# Reading a nanobody interface with an HNH nuclease domain-containing protein

Target, an HNH nuclease domain-containing protein from Bacillales: MKRCTLCWETRQDEFHTYQKTRCKQCIRNKQLAFNRANPEYLKAKNQRRRARKLALQNDLTPQQWKAILDRFDGKCALTDSSDVVLEHIIPLENMCGGTTIGNVTPMDATLNLSKRDRNFVDWVFEPEIEAKVDPDKLDNLLDYLAEVNGLTIEKYLDFVYWCERNERSKKPKRIPAQA

Starting nanobody: QVQLQESGGGLVQAGGSLRLSCAASGSRYGKRPRGWYRQAPGKEREFVAGISYEGSSDYADSVKGRFTISRDNAKNTVYLQMNSLKPEDTAVYYCAVPRVPVPLSHLPRVRRLRYWGQGTQVTVSS

Structure prediction before any mutation:
Amino acid sequence: MKRCTLCWETRQDEFHTYQKTRCKQCIRNKQLAFNRANPEYLKAKNQRRRARKLALQNDLTPQQWKAILDRFDGKCALTDSSDVVLEHIIPLENMCGGTTIGNVTPMDATLNLSKRDRNFVDWVFEPEIEAKVDPDKLDNLLDYLAEVNGLTIEKYLDFVYWCERNERSKKPKRIPAQA
Amino acid sequence: QVQLQESGGGLVQAGGSLRLSCAASGSRYGKRPRGWYRQAPGKEREFVAGISYEGSSDYADSVKGRFTISRDNAKNTVYLQMNSLKPEDTAVYYCAVPRVPVPLSHLPRVRRLRYWGQGTQVTVSS
């Protein structure tokens, strides 16, 4: 006769066949607690699924996302906020960029809501947003993004606008190779 | 927060040349595009020339072929070589930089510039 050692459940149909010491509800509660304690893992999984639905690159691993978070000290790439979400610099709606190390950054949840699917450069240049952004952090972010994409900062900014202009294309876009 | 200092203005005869300089404080602003603008009395401020960190340049149609923009990234300084000057080039010349990085093609949009120098007078006599 099985008995849950956490909640003392003894109804045998409340146990998975091979579980002897934890009922179904306690297993579920542990999974929910894990998800709450590890939101970055769940966020990366969900964002890969979104990119896959759009037939975009979706190779971001949870380990890569964790490394990016650590690179930004668990904070927004543009401010000192620790209340961050995964942000696509080039929105998936542009049919470019995808969910990759070259297109994601931690961003303050409130700032992310104001950005939505807007062009990153136009959005950050709005007076209200520009006033909130740390210019040194922005320069560091753009240095990172340009580097991981194999581009200069100017060419990376050109790519951002190229993606916006070509959002109606069904095919994923890449910056043309240049010297 | 950033300070831009223009120099090199003055009085010159038509057909002459001047070289303007714009020095900027702060190393982080050296990677931004920088523009030259001018304002004649009674007119709106207009774009003259812009240059990216990598050296790509853009010019207003009225100055193409006569003006050359360049930069010295080690000195965080941008230059405007003005040749074949005309009386119509008479204006106060301003240097400006955006607070955030933008593509070179956005420099003609004057409202995208946040930091301006005090300006240097260029006067071209007939």

The target site is mostly helical. Hydrophobic residues, including Phe125, Leu138, Leu142 and Leu157, lie among acidic ones such as Glu130, Asp136, Asp139 and Glu154. The nanobody's CDR3 loop covers the hydrophobic surface, while CDR1 faces the aspartates and CDR2 faces Glu154. Numbering is sequential along each chain and follows no antibody scheme.

All structures and outcomes here are computed, and none has been checked by experiment. Each candidate carries one or more swaps in the nanobody and is compared with the reference, the best design so far.

## Candidate 1

Problem: What follows from swapping Ser56 to Asn in CDR2?

Solution: The ranking is about the same, and the starting design remains the reference. Either small polar side chain hydrogen-bonds to target Glu154. Elsewhere, binder Arg112 loses its salt bridge to target Asp122.

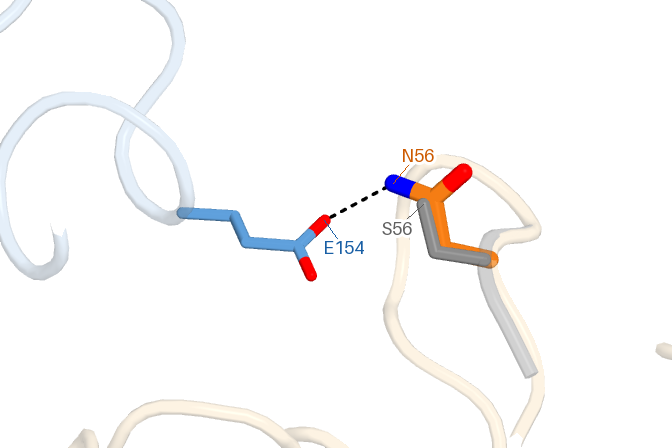
Ser56 to Asn beside Glu154, with the old side chain gray, the new one orange and the target blue. The close-ups each come from a single predicted structure, whose polar contacts are dashed; some don't hold up in repeat predictions, and the text doesn't count them.

## Candidate 2

Problem: How does Arg32 to Tyr in CDR1 fare together with Pro101 to Leu in CDR3?

Solution: The modelled interface improves, and both swaps are kept. Position 32 trades a salt bridge with target Asp139 for a hydrogen bond and packing. Leu101 still meets target Leu142 but touches Ile153 instead of Leu138. Binder Glu54 and Pro103 gain contacts, while Arg112 loses its bridge to target Asp122. Neither swap can be credited alone.

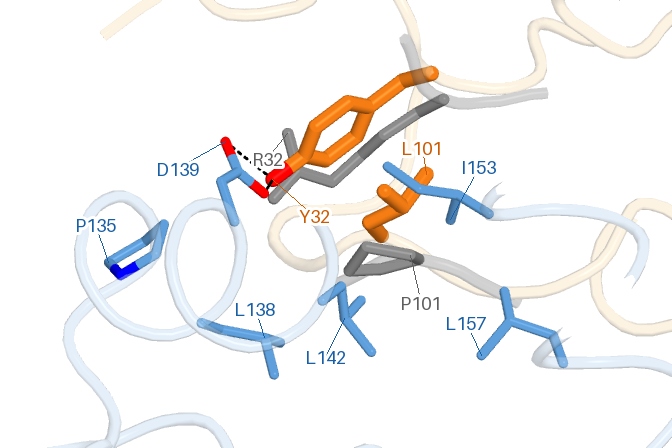
Arg32 to Tyr and Pro101 to Leu, with target Leu138, Asp139, Leu142 and Ile153.

## Candidate 3

Problem: What happens when CDR3 takes both Val102 to Trp and Arg109 to Tyr?

Solution: This candidate ranks far lower. In the reference, both original residues lie against target Phe125, and Arg109 pairs with target Asp122. The variant cannot be placed reliably, so crowding and the lost charge are only possible causes.

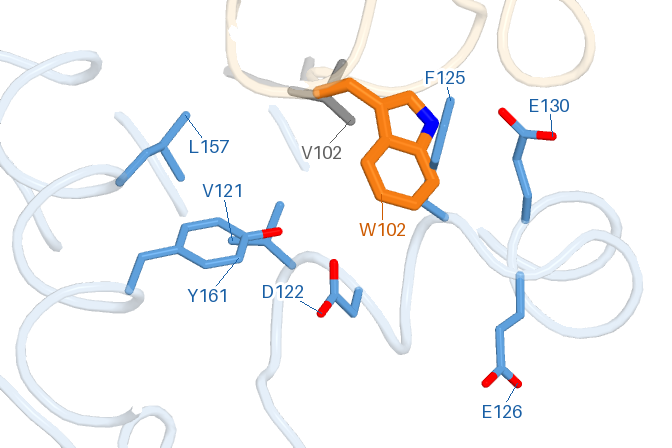
Val102 to Trp, overlaid on the reference pose near target Asp122, Phe125 and Tyr161.

## Candidate 4

Problem: What is the effect of Arg112 to Lys in CDR3?

Solution: The swap is predicted to impair binding severely. In the reference, Arg112 hydrogen-bonds to the backbone of target Phe125, rests along Phe125, Glu126 and Pro127, and forms a salt bridge with Glu130. Lysine yields no dependable pose, suggesting that charge alone cannot replace arginine's broad guanidinium group.

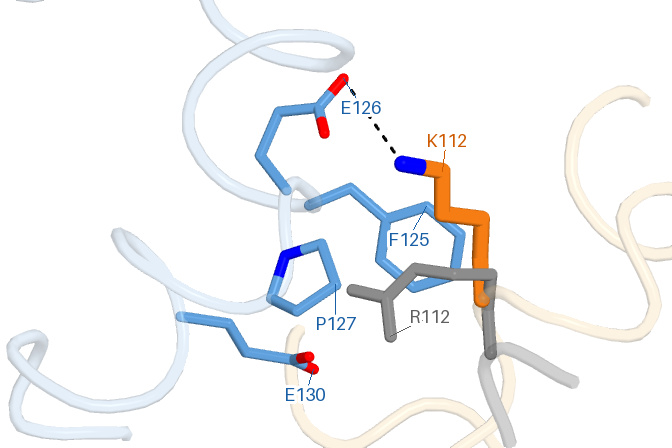
Arg112 to Lys beside target Phe125, Glu126, Pro127 and Glu130.

## Candidate 5

Problem: What if Arg28 to Lys in CDR1 accompanies Arg112 to Lys?

Solution: The pair ranks far below the reference, with no trustworthy pose. Arg28 had touched target Pro135 and paired with Asp136 and Asp139. Since the swap at 112 already ranks far lower alone, this says little about position 28.

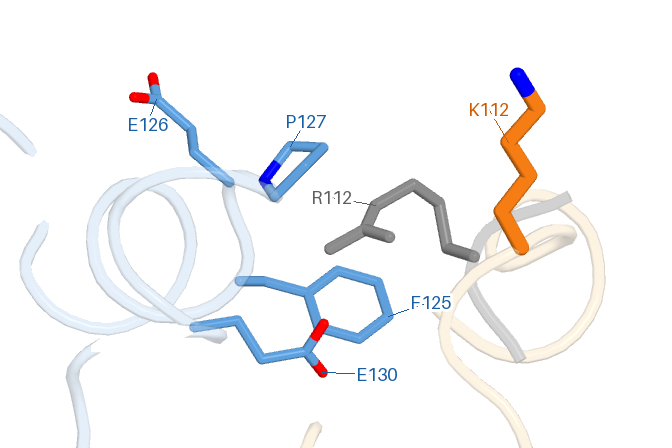
Arg112 to Lys, overlaid on the reference pose near target Phe125 and Glu130.

## Candidate 6

Problem: How does the design respond to Ser52 to Leu in CDR2?

Solution: The swap is predicted to be very damaging, and the binder's placement becomes uncertain. Serine's hydroxyl hydrogen-bonds to target Glu154. Leucine cannot do so, and probably puts unwelcome nonpolar bulk beside that carboxylate.

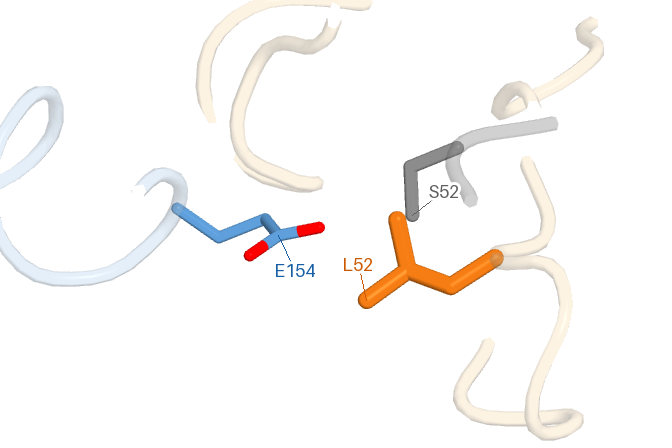
Ser52 to Leu beside target Glu154.

## Candidate 7

Problem: What does Val100 to Leu do in CDR3?

Solution: It is expected to enhance affinity and joins the reference. Valine contacts target Glu130 and Leu138, whereas leucine also reaches Phe125, Val133 and Pro135. The longer side chain seems to fill this largely hydrophobic pocket more completely.

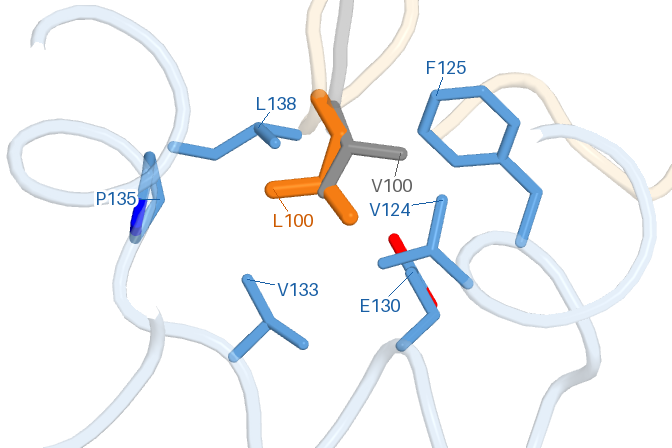
Val100 to Leu among target Phe125, Glu130, Val133, Pro135 and Leu138.

## Candidate 8

Problem: Where does Ser52 to His leave the design?

Solution: It ranks far lower, without a credible pose. Histidine can form hydrogen bonds, but its ring may not fit where serine meets target Glu154. Size therefore appears to matter here.

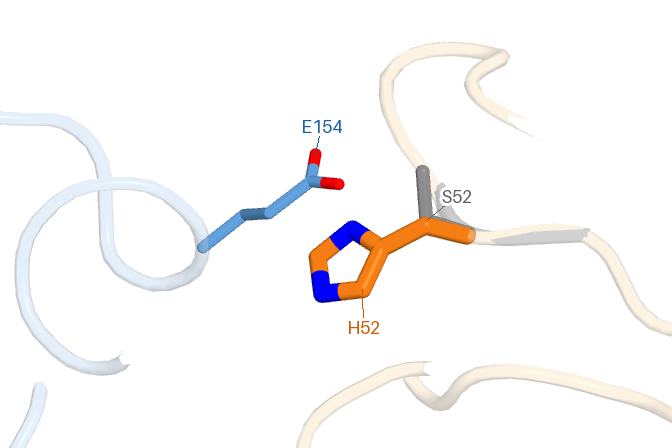
Ser52 to His, overlaid on the reference pose beside target Glu154.

## Candidate 9

Problem: What comes of swapping Tyr32 to Leu?

Solution: The modelled interface deteriorates sharply, leaving no reliable arrangement. Tyrosine both leans on target Asp139 and hydrogen-bonds to it. Leucine has no polar group to offer this acid, which may explain the drop.

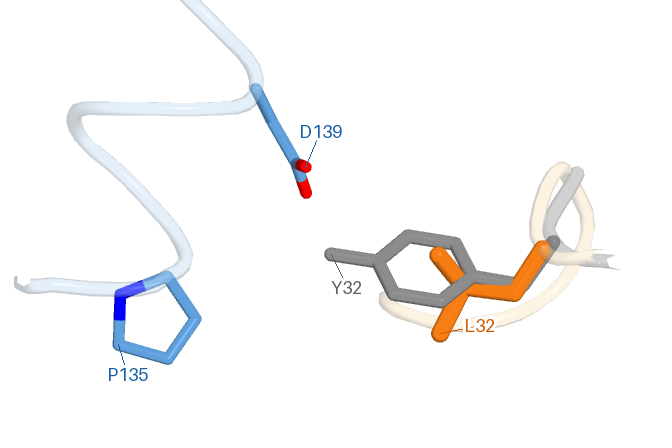
Tyr32 to Leu, overlaid on the reference pose near target Pro135 and Asp139.

## Candidate 10

Problem: How does His106 to Leu in CDR3 compare with the reference?

Solution: It is expected to reduce affinity greatly. Histidine sits against target Phe125 and hydrogen-bonds to Tyr161. Leucine instead makes nonpolar contact with Leu157 and Tyr161, apparently a poor substitute for the ring and its hydrogen bond.

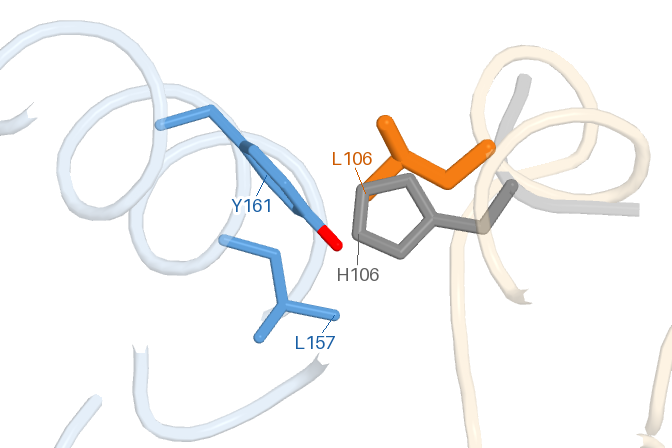
His106 to Leu near target Leu157 and Tyr161, with the old binder overlaid on the new pose.

## Candidate 11

Problem: What results from combining Arg28 to Asn with Tyr32 to His?

Solution: The combination ranks far lower and has no convincing pose. Asparagine cannot keep Arg28's salt bridges to target Asp136 and Asp139, and histidine may be too short to meet Asp139 as tyrosine does. Their effects cannot be separated.

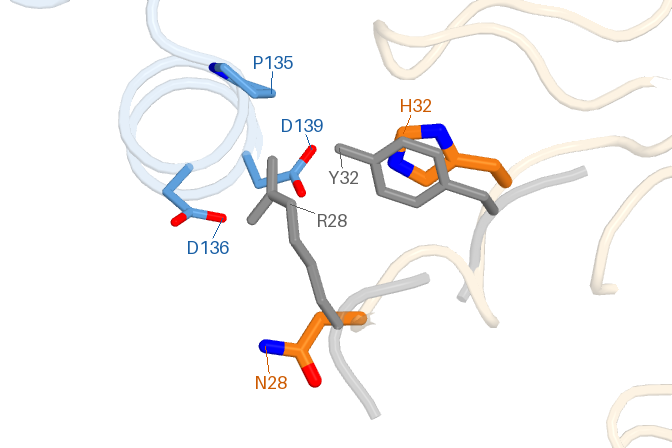
Arg28 to Asn and Tyr32 to His, with target Pro135, Asp136 and Asp139.

## Candidate 12

Problem: What is the effect of Lys31 to Arg in CDR1?

Solution: The swap is predicted to improve binding and is carried forward. Lysine has no consistent target contact, while arginine forms a salt bridge with target Asp143. The charge is unchanged, so reach and hydrogen-bonding geometry probably account for the gain.

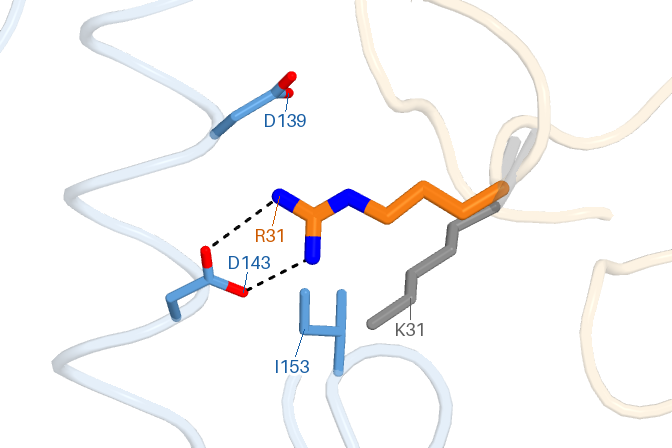
Lys31 to Arg near target Asp139, Asp143 and Ile153.

## Candidate 13

Problem: How does Tyr32 to Ile fare?

Solution: A large loss of affinity is expected, and the pose is unresolved. Like leucine, isoleucine cannot hydrogen-bond to target Asp139, supporting the inference that aliphatic side chains suit this position poorly.

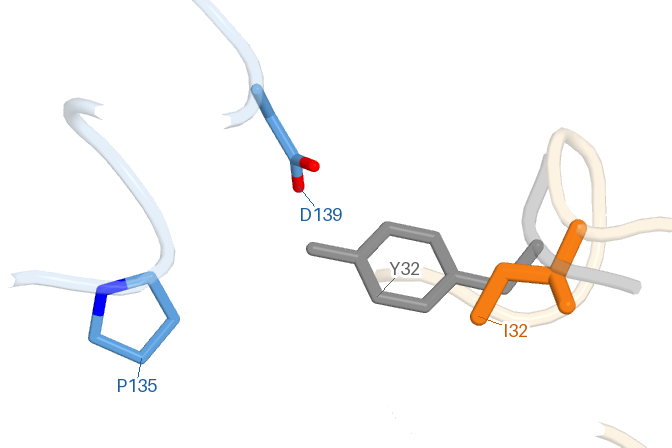
Tyr32 to Ile beside target Pro135 and Asp139.

## Candidate 14

Problem: What happens with Ser57 to Thr in CDR2?

Solution: The swap is predicted to be tolerated, ranking about level, and is not kept. Neither residue makes steady contact with the target, so the added methyl group presumably has little to disturb.

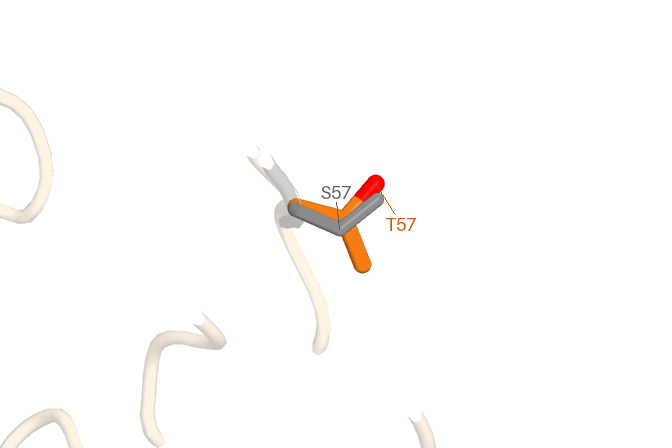
Ser57 to Thr, with no target residue close enough to be drawn.

## Candidate 15

Problem: What follows from Leu100 to Gly?

Solution: The modelled interface deteriorates greatly. Glycine vacates the pocket and only grazes target Phe125. Binder Arg99 also loses its hydrogen bonds to the backbone of target Glu130 and Val133, though it gains a salt bridge to Glu130. Leucine may thus both fill the pocket and position its neighbor.

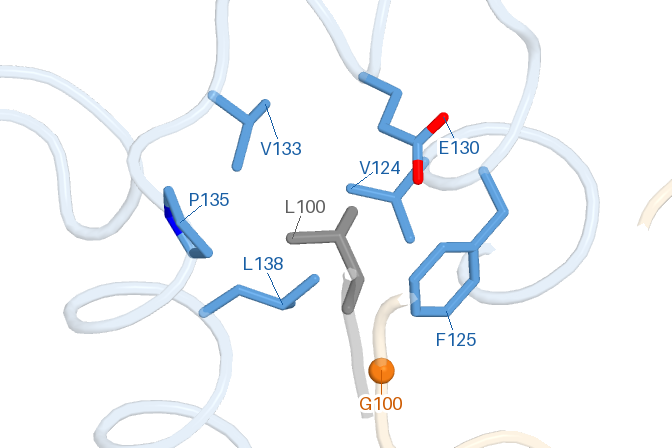
Leu100 to Gly among target Phe125, Glu130, Val133, Pro135 and Leu138.

## Candidate 16

Problem: How does the design respond to Glu54 to Tyr in CDR2?

Solution: Its rank hardly moves, so Glu54 stays. Glutamate hydrogen-bonds to target Thr152 but lies near the like charge of target Glu154. Tyrosine rests against both without that bond, so relief of repulsion may offset the loss.

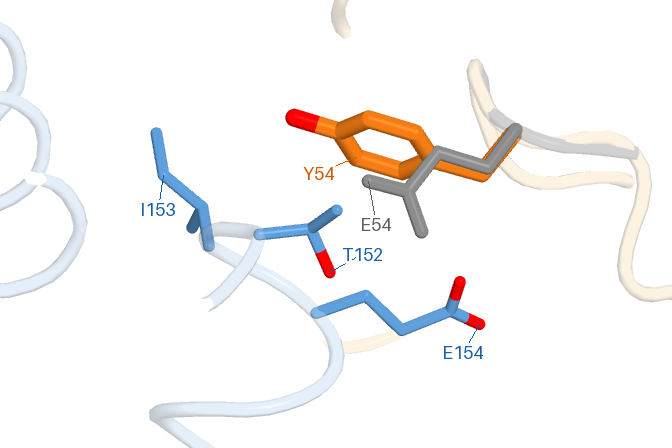
Glu54 to Tyr beside target Thr152, Ile153 and Glu154.

## Candidate 17

Problem: What do Tyr32 to Arg and Ser52 to Met do together?

Solution: The candidate ranks lower. Arg32 restores the salt bridge to target Asp139, but Met52 merely brushes target Glu154, where serine made a hydrogen bond. Binder Glu54 also loses contact with target Thr152. This fits a preference for serine at 52, although either swap could contribute.

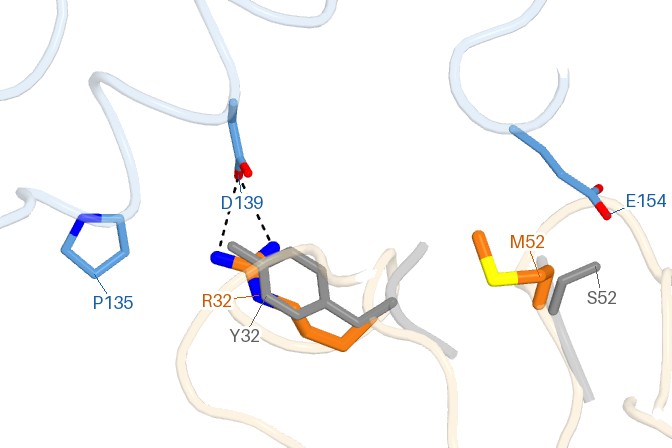
Tyr32 to Arg and Ser52 to Met, with target Pro135, Asp139 and Glu154.

## Candidate 18

Problem: Where does Arg112 to Phe leave the design?

Solution: The swap is predicted to be highly damaging. Phenylalanine lies against target Phe125 but cannot donate arginine's hydrogen bond to its backbone, and binder Glu54 loses its bond to target Thr152. Taken with the lysine result, this suggests that arginine's particular hydrogen-bonding geometry matters.

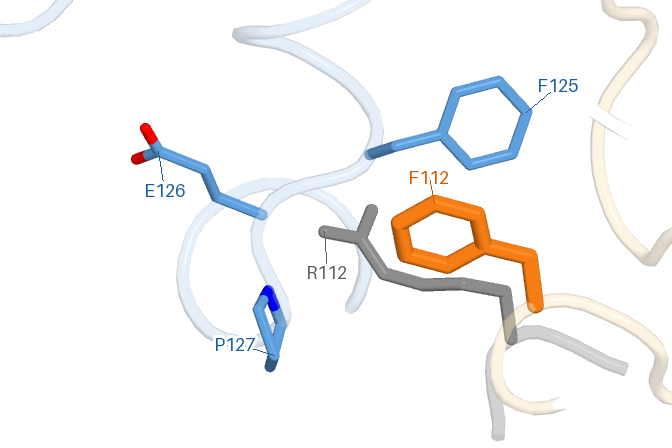
Arg112 to Phe beside target Phe125, Glu126 and Pro127.

## The final design and the target's preferences

The best design overall is candidate 12: QVQLQESGGGLVQAGGSLRLSCAASGSRYGRYPRGWYRQAPGKEREFVAGISYEGSSDYADSVKGRFTISRDNAKNTVYLQMNSLKPEDTAVYYCAVPRLLVPLSHLPRVRRLRYWGQGTQVTVSS

It carries Lys31 to Arg, Arg32 to Tyr, Val100 to Leu and Pro101 to Leu. It ranks far higher than the start, and its interface is predicted with moderate confidence.

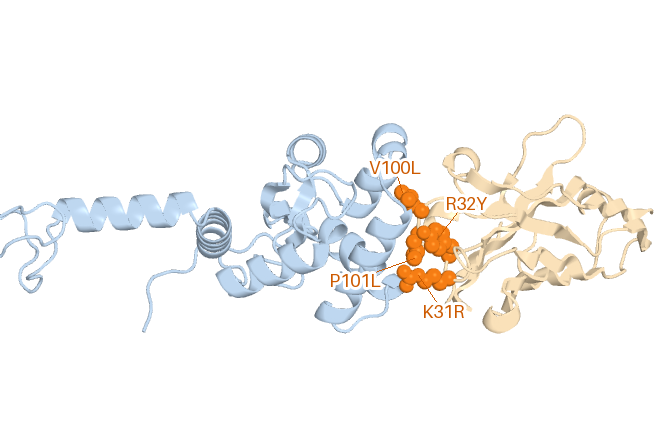
The final complex, with the target pale blue, the binder pale orange and side chains that differ from the start as orange spheres.

In CDR3, the predictions favor hydrophobic residues from 100 to 103, notably leucine at 100 for the pocket between target Phe125 and Leu138. Beside them, they favor His106 bonding to target Tyr161 and Arg112 bonding to the backbone of target Phe125.

Against the target's acids, they favor well-placed donors: Arg31 for Asp143, the small Ser52 for Glu154, and Tyr32 for Asp139, although tyrosine's gain came jointly with Leu101. Binder positions 54 and 57 each tolerate the swap tried.

The changes to avoid, according to these models, are aliphatic residues at 32, bulk at 52, glycine at 100, leucine at 106 and replacement of Arg112, even by the equally charged lysine.